# Side-chain changes in a nanobody designed against chorismate lyase

Target, chorismate lyase from Moraxellaceae (possibly one domain of the protein): MQNQPMPPKIFSHLPNELHHTKLASWLVANGSLTAKIEQFSAQKLIVKPTFEGRQMLTLPEIKQLQLPMRPHSAWVRESLLFGKAGESAWIKARSVFGFHILSGKGRKLANLGQCPIGYVIFARPCAVLVNRHYQLTADGWQRQSVYRWYGKHLLISEIFLSDFVDKYLS

Starting nanobody (VHH): DVQLVESGGGLVQPGGSLRLSCAASESLSRIPNVAWYRQGPGEQRELVAVITRYGRARYADSVKGRFTISRDNAKNMVYLLMSNLRPEDTAVYYCNRSESSPWGQGTQVTVSS

Structure prediction before any mutation:
């Protein structure tokens, strides 16, 4: 039936409606979102961790990381990122990385506390973007980025929250 | 916390219009975003439209140009005006502030001749 409702849209290219917006340049930007926020706001990023620990991956995360289609767990860090003191959060972030990174050269990722992950993965060695997808959520536009770091893949999902976008990037 | 209750669904012919309502139990102005979702038979729930506290609206591609979301903070109401309805718009429609918030019962929209 060609008229059945379509499943939720995930875009591998920036949707046309976002072209020519200030948000577009943020969604497609390479490198550290932390650095971009701090340059834009002229303040240090404030990170509020909301979850950190072992978690079962969602099916989309398994697919994006190109893992075998069976249950997987990983180390997950969820945070709110504040670009300016006294404002609501600008970004809602979720980072997913495998335990093999945590037992080796990437072990500091398990002990970040309030340190932005971008200070670590975009230092030396610098994580390299593999691919990115975009999706509209109720909270705002989300980008989902797969990086290669120390030869392993990790996934960083960032929702650009509507208060931030409406105030600064509209 | 704030409860959101859907209403206004019904049976409509293709090309017809309906307005769905979402009533908030408390001050809507404290909720940054309200969204409409829909779930068709055998389908996953999908985002249809979202409206921010500043009145900026965003739409799924499948409904752009046909649906209009609006909010009236003074009346604690969010509306979804659906025009030029098609059979594929048949679904249970839900309003919610996020996918992680509890879902209401929804309101059924059926587009059939």
């Amino acid at each position: 039936m060609q008229n059945q409702p379509m499943p939720p849209k995930i875009f591998s290219h920036l949707p046309n409606e976002l072209h020519h917006t200030k948000l577009a340049s943020w969604l497609v930007a390479n490198g550290s979102l932390t650095a971009k926020i701090e340059q834009f706001s002229a303040q240090k990023l404030i990170v509020k961790p909301t979850f950190e620990g072992r978690q079962m991956l969602t099916l989309p995360e398994i697919k994006q990381l190109q893992l075998p289609m069976r249950p997987h767990s990983a180390w997950v860090r969820e945070s709110l990122l504040f670009g300016k003191a006294g404002e609501s959060a600008w970004i809602k972030a979720r980072s997913v990385f495998g335990f093999h990174i945590l037992s080796g050269k990437g072990r500091k990722l398990a002990n970040l506390g309030q340190c932005p992950i971008g200070y670590v993965i975009f230092a030396r060695p610098c994580a390299v973007l593999v691919n990115r997808h975009y999706q509209l959520t109720a909270d705002g536009w989300q980008r989902q980025s797969v990086y290669r770091w120390y030869g392993k893949h990790l996934l960083i999902s960032e929702i650009f929250l509507s208060d931030f976008v409406d105030k600064y990037l509209s | 916390d704030v409860q959101l209750v859907e209403s206004g669904g019904g049976l409509v012919q293709p090309g017809g219009s309906l307005r769905l309502s979402c009533a908030a139990s408390e001050s809507l102005s404290r909720i940054p975003n309200v969204a409409w979702y829909r779930q068709g038979p055998g389908e996953q729930r999908e985002l249809v439209a979202v409206i921010t506290r500043y009145g900026r609206a965003r739409y799924a591609d499948s409904v752009k140009g046909r649906f209009t979301i609006s909010r009236d903070n003074a009346k604690n109401m969010v509306y979804l005006l659906m025009s030029n309805l098609r059979p594929e718009d048949t679904a249970v429609y839900y309003c919610n502030r996020s996918e992680s918030s509890p879902w209401g019962q929804g309101t059924q929209v059926t587009v059939s001749s």

The site included a helical stretch of the target bearing Ser162, Asp163 and Asp166, and a strand and loop running from Leu136 to Ala138. The starting nanobody met these through CDR2, Asn33 of CDR1 and framework Leu47, while its framework residues Asp61 and Lys64 formed salt bridges with target Lys9 and Glu17. Residues are numbered sequentially along each chain, not by an antibody scheme.

Every structure and outcome described here was computed, and none was measured. Each mutant was built on the running best and compared with it.

## T52R

Thr52, in the nanobody's CDR2, lay against target Ser162 and Asp166 and hydrogen-bonded to the latter. With arginine there, the modelled interaction became much weaker, and the change was dropped. No reliable binding pose emerged. Although a positive charge might seem suited to an aspartate, the long side chain probably could not be accommodated so close to the helix.

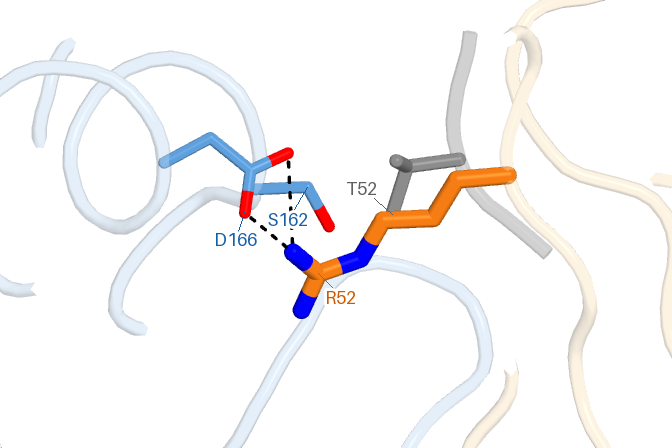
T52R beside target Ser162 and Asp166, with the old side chain in gray, the new one in orange and target residues in blue. Only one of the repeated predictions is pictured each time, with dashes for its possible hydrogen bonds; the text goes by what most predictions agree on, which may be fewer bonds.

## R53G

The next CDR2 residue, Arg53, formed a salt bridge with target Asp163. The glycine mutant was expected to be a much weaker binder and was set aside. It could not be placed with confidence, plausibly because glycine removed the charge pair and made the loop more flexible.

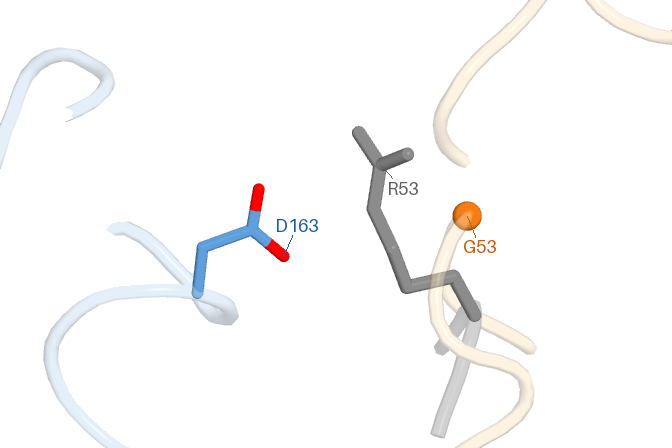
R53G and target Asp163.

## S29P and T52S

This mutant combined a change at CDR1 Ser29, which had no consistent contact with the target, with one at Thr52, which touched target Ser162 and Asp166. The modelled interaction grew stronger, and both changes entered the running best.

Pro29 also made no lasting contact. Ser52 kept the hydrogen bond to Asp166 but no longer rested on Ser162, and nanobody Asn33 lost its bond to the Ala138 backbone. These contacts do not explain the gain. Proline may have stiffened CDR1, or serine may have eased a tight fit, but neither change was tested alone.

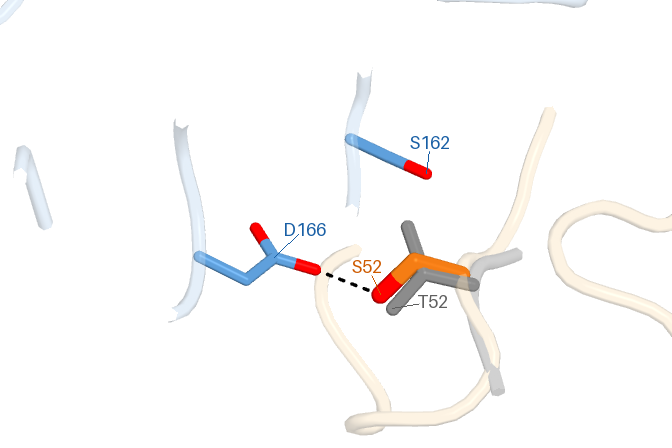
T52S with target Ser162 and Asp166.

## R53V and R56K

Two CDR2 arginines were replaced together: Arg53, the partner of target Asp163, and Arg56, which bridged to Asp166 and touched Ser170. A much weaker binder was predicted, and neither change was kept. The complex had no dependable pose. Valine cannot form a salt bridge, and lysine offers fewer hydrogen-bond donors than arginine, so either could have contributed.

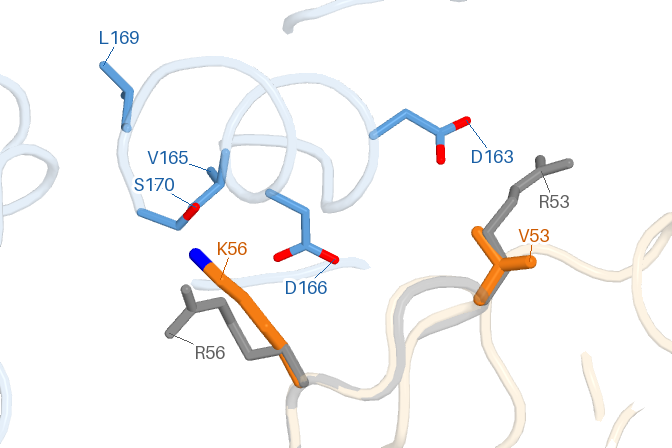
R56K and R53V, laid onto the earlier design's pose, near target Asp163, Val165, Asp166, Leu169 and Ser170.

## V50D and Y54F

In CDR2, Val50 rested on target Ala138, and Tyr54 lay against Asp163 and Asp166. Changing them to aspartate and phenylalanine made the modelled interaction far weaker, leaving the running best unchanged. No trustworthy pose was found. Placing a carboxylate against alanine, near an already acidic surface, seems the likelier cause, although the two changes were not separated.

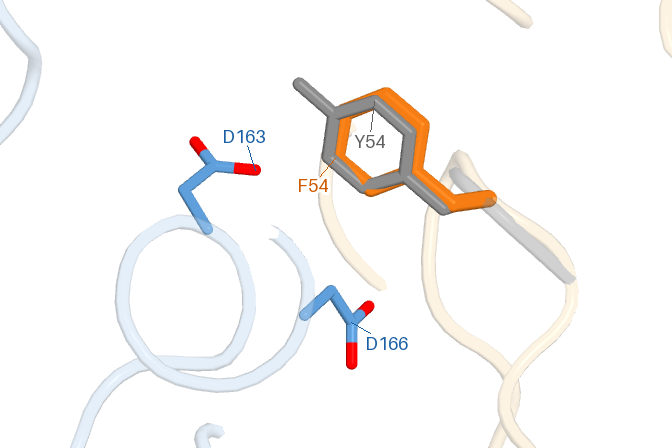
Y54F, laid onto the earlier design's pose, beside target Asp163 and Asp166.

## Y54K

Here Tyr54 alone was changed, replacing the ring beside target Asp163 and Asp166 with lysine. The mutant was expected to be a stronger binder and became the running best.

Lys54 touched only Asp166. Elsewhere in the nanobody, Asn33 regained its hydrogen bond to the Ala138 backbone, and Arg56 gained contact with Val165. Lysine formed no salt bridge, but a flexible, polar side chain may have suited this acidic surface better than an aromatic ring.

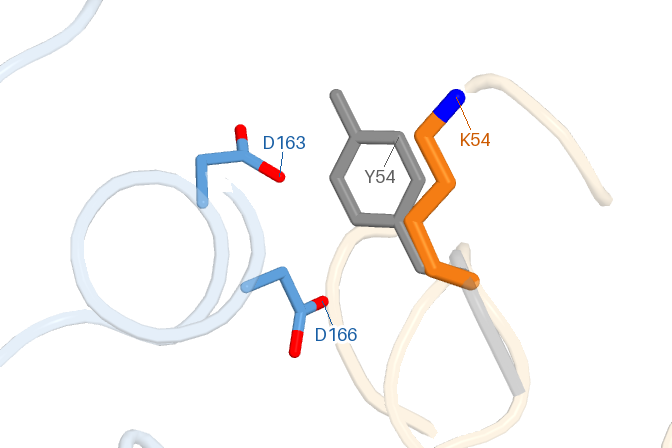
Y54K next to target Asp163 and Asp166.

## S52Y

Nanobody Ser52, hydrogen-bonded to target Asp166, was changed to tyrosine. The modelled interaction stayed about as strong, so serine was retained.

The pose shifted, with Tyr52 bonding to the Thr137 backbone and lying against Ser162. Nanobody Arg58 gained a salt bridge with Glu17, whereas Asn33 lost contacts with Ala138 and Ser162, and Lys54 left Asp166. The ring apparently fitted by trading one set of contacts for another of similar value.

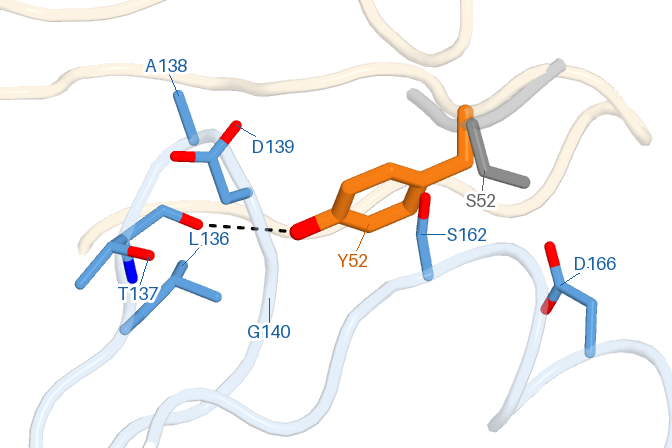
S52Y among target Leu136 to Gly140, Ser162 and Asp166.

## E99I

Glu99, in the nanobody's CDR3, touched Pro5 near the target's N terminus. The isoleucine mutant was predicted to be a far weaker binder and was discarded. Its position on the target was uncertain. The single contact hardly accounts for so large a loss, though a branched, nonpolar residue may have disturbed the short CDR3 loop.

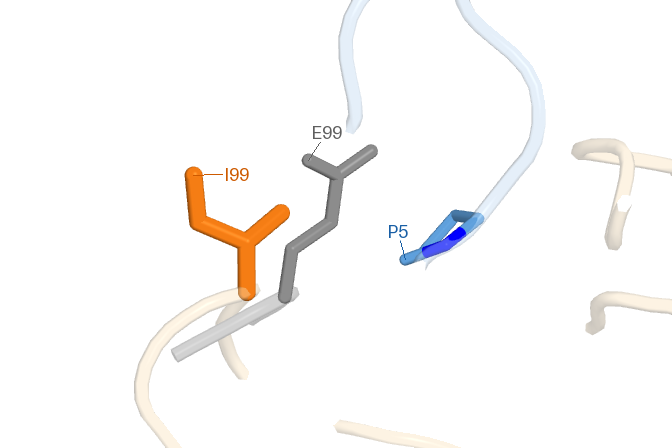
E99I, laid onto the earlier design's pose, with target Pro5.

## N33L

Asn33 of CDR1 linked two parts of the target, hydrogen-bonding to Ser162 and to the backbone of Ala138, which it also lay against. Leucine made the modelled interaction much weaker and was not carried forward. The mutant lacked a credible pose. Leucine is similar in size to asparagine but its side chain cannot hydrogen-bond, which suggests that the amide mattered.

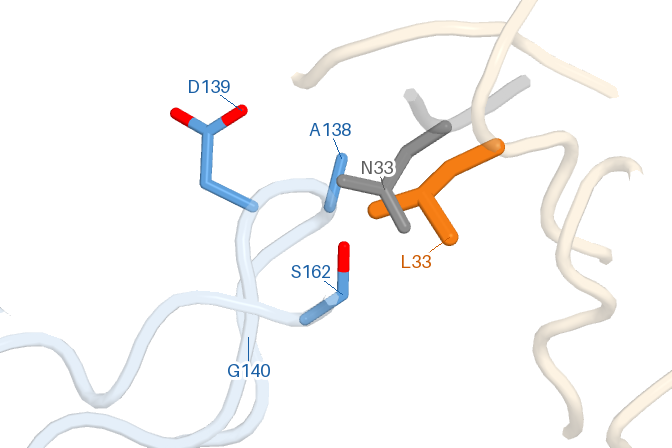
N33L near target Ala138, Asp139, Gly140 and Ser162.

## S52R

Arginine was introduced at nanobody position 52 again, now replacing the serine bonded to target Asp166. This mutant was expected to be a much weaker binder, and Ser52 stayed. As with T52R, no reliable pose resulted. Bulk alone was an incomplete explanation, since tyrosine had been tolerated. Placing more positive charge beside nanobody Arg53, Arg56 and Arg58 may also have been costly.

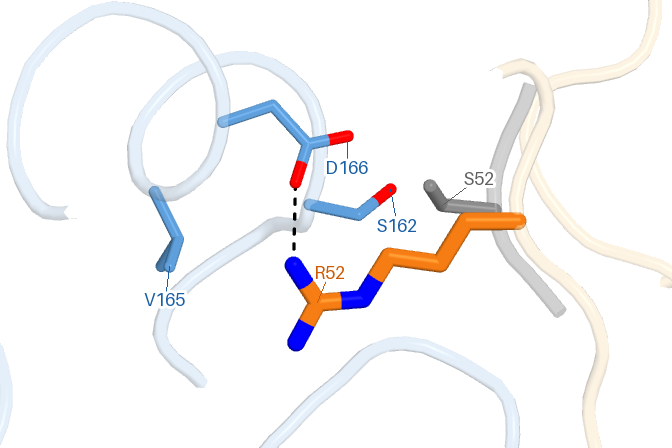
S52R with target Ser162, Val165 and Asp166.

## R53K

Nanobody Arg53, salt-bridged to target Asp163, was changed to lysine. The modelled interaction weakened sharply, so arginine remained. The complex could not be modelled with confidence even though the charge was preserved. The contact therefore seemed to need the reach or the flat, multi-donor guanidinium group of arginine.

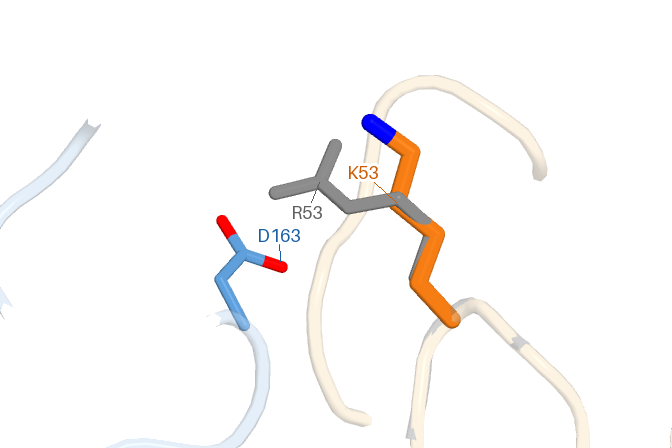
R53K and target Asp163.

## K54S

Lys54 of CDR2, which lay against target Asp166, was shortened to serine. The mutant was expected to be neither a stronger nor a weaker binder, and lysine was kept.

Ser54 still touched Asp166 and added a hydrogen bond to it, but nanobody Val50 lost contact with Leu136, and Arg56 with Val165. Positive charge thus appeared dispensable at position 54, perhaps because a hydroxyl served equally well.

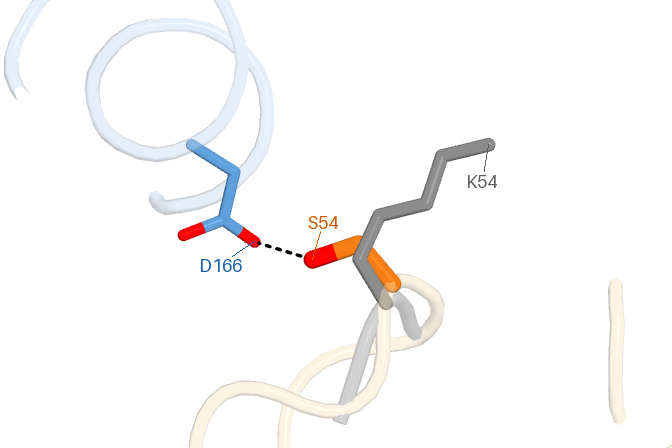
K54S beside target Asp166.

## R53K and R56L

This mutant changed nanobody Arg53, paired with target Asp163, and Arg56, which paired with Asp166 and touched Val165. The modelled interaction was far weaker, and both changes were rejected.

The nanobody moved, leaving Lys53 only grazing Glu17, and Leu56 only grazing Glu17 and Leu136. Its Leu47 gained contact with Ala138, but Asn33 stopped resting on that residue, Lys54 left Asp166, and the bridge from Asp61 to target Lys9 broke. Losing both arginine salt bridges probably released CDR2 from the helix. Because R53K alone had caused a large loss, the cost of R56L remained unknown.

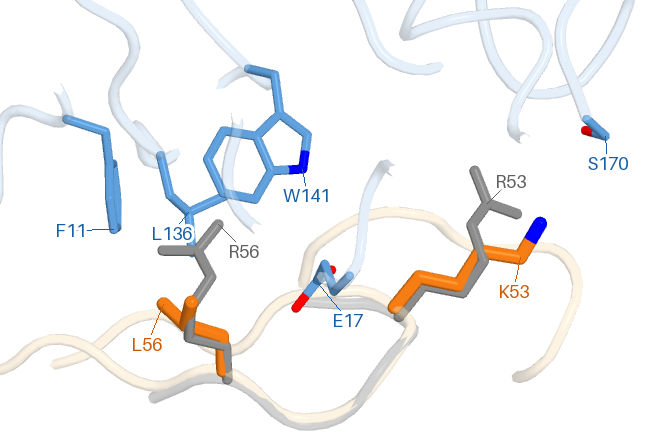
R56L and R53K, with the old binder laid onto the new pose, near target Phe11, Glu17, Leu136, Trp141 and Ser170.

## S52N

Asparagine replaced nanobody Ser52, exchanging the hydroxyl bonded to target Asp166 for an amide. The result was expected to be a much weaker binder and was not adopted. No convincing pose was obtained. Threonine, serine and tyrosine all carry a hydroxyl, so the geometry of the hydrogen-bonding group may have mattered more than polarity alone.

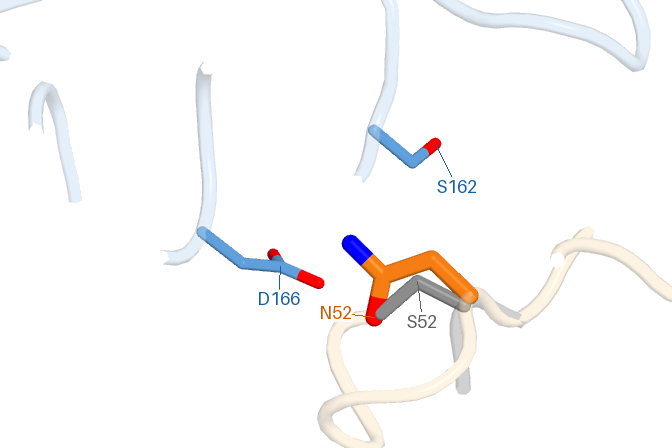
S52N, laid onto the earlier design's pose, with target Ser162 and Asp166.

## R58M

Arg58 of CDR2 lay against target Leu136 and, in the running best, hydrogen-bonded to Ser162. With methionine there, the modelled interaction became much stronger, and the change was kept.

Met58 nestled against both Leu136 and Trp141, while nanobody Arg56 took up a hydrogen bond to Ser162. Asn33 gained a bond to the Asp139 backbone and Leu47 gained contact with Ala138, although Asn33 no longer rested on Ala138, nor Val50 on Leu136. A flexible, nonpolar side chain probably suited the leucine and tryptophan patch better than a charged one.

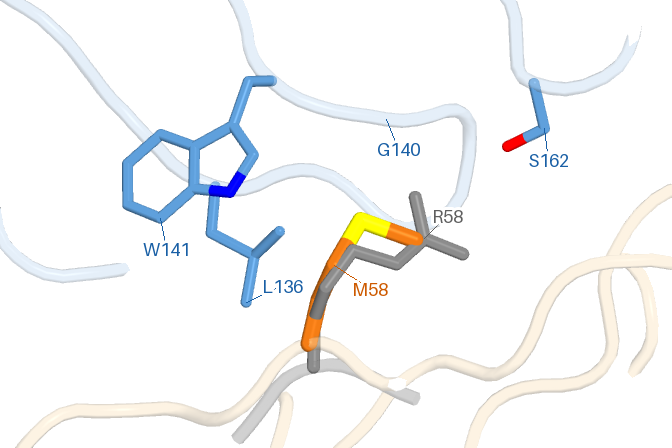
R58M among target Leu136, Gly140, Trp141 and Ser162.

## The final design

The best design overall carried S29P, T52S, Y54K and R58M. It was expected to be a much stronger binder than the starting nanobody, and its interface was predicted with confidence.

Final sequence: DVQLVESGGGLVQPGGSLRLSCAASESLPRIPNVAWYRQGPGEQRELVAVISRKGRAMYADSVKGRFTISRDNAKNMVYLLMSNLRPEDTAVYYCNRSESSPWGQGTQVTVSS

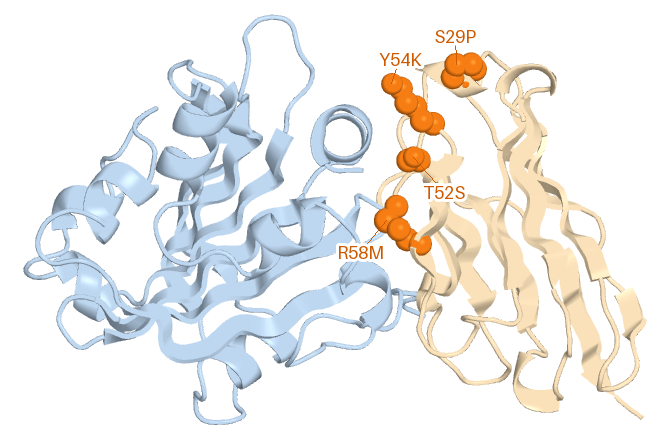
The final complex, with the target in pale blue, the nanobody in pale orange and side chains that differ from the start as orange spheres.

## What the target wants from a binder

At the target's acidic helix, the predictions favor arginine at nanobody position 53, facing Asp163, where even lysine fell short. Arg56, bridging to Asp166, also appears worth keeping, although it was never changed alone. Position 52 favors a hydroxyl-bearing residue, with serine in the best design, and position 54 accepts lysine or serine, with lysine preferred to tyrosine.

At the neighbouring strands and loop, the predictions favor nonpolar methionine at position 58 against Leu136 and Trp141, and asparagine at 33 to bond with Ser162 and the backbone of Ala138 and Asp139. Nanobody Leu47 and Val50 add nonpolar contact, and the untested framework residues 44 to 46, Asp61 and Lys64 meet the target's N-terminal region.

The predictions disfavor replacing Arg53, and placing arginine or asparagine at 52, leucine at 33, isoleucine in place of Glu99 and, less certainly, aspartate at 50.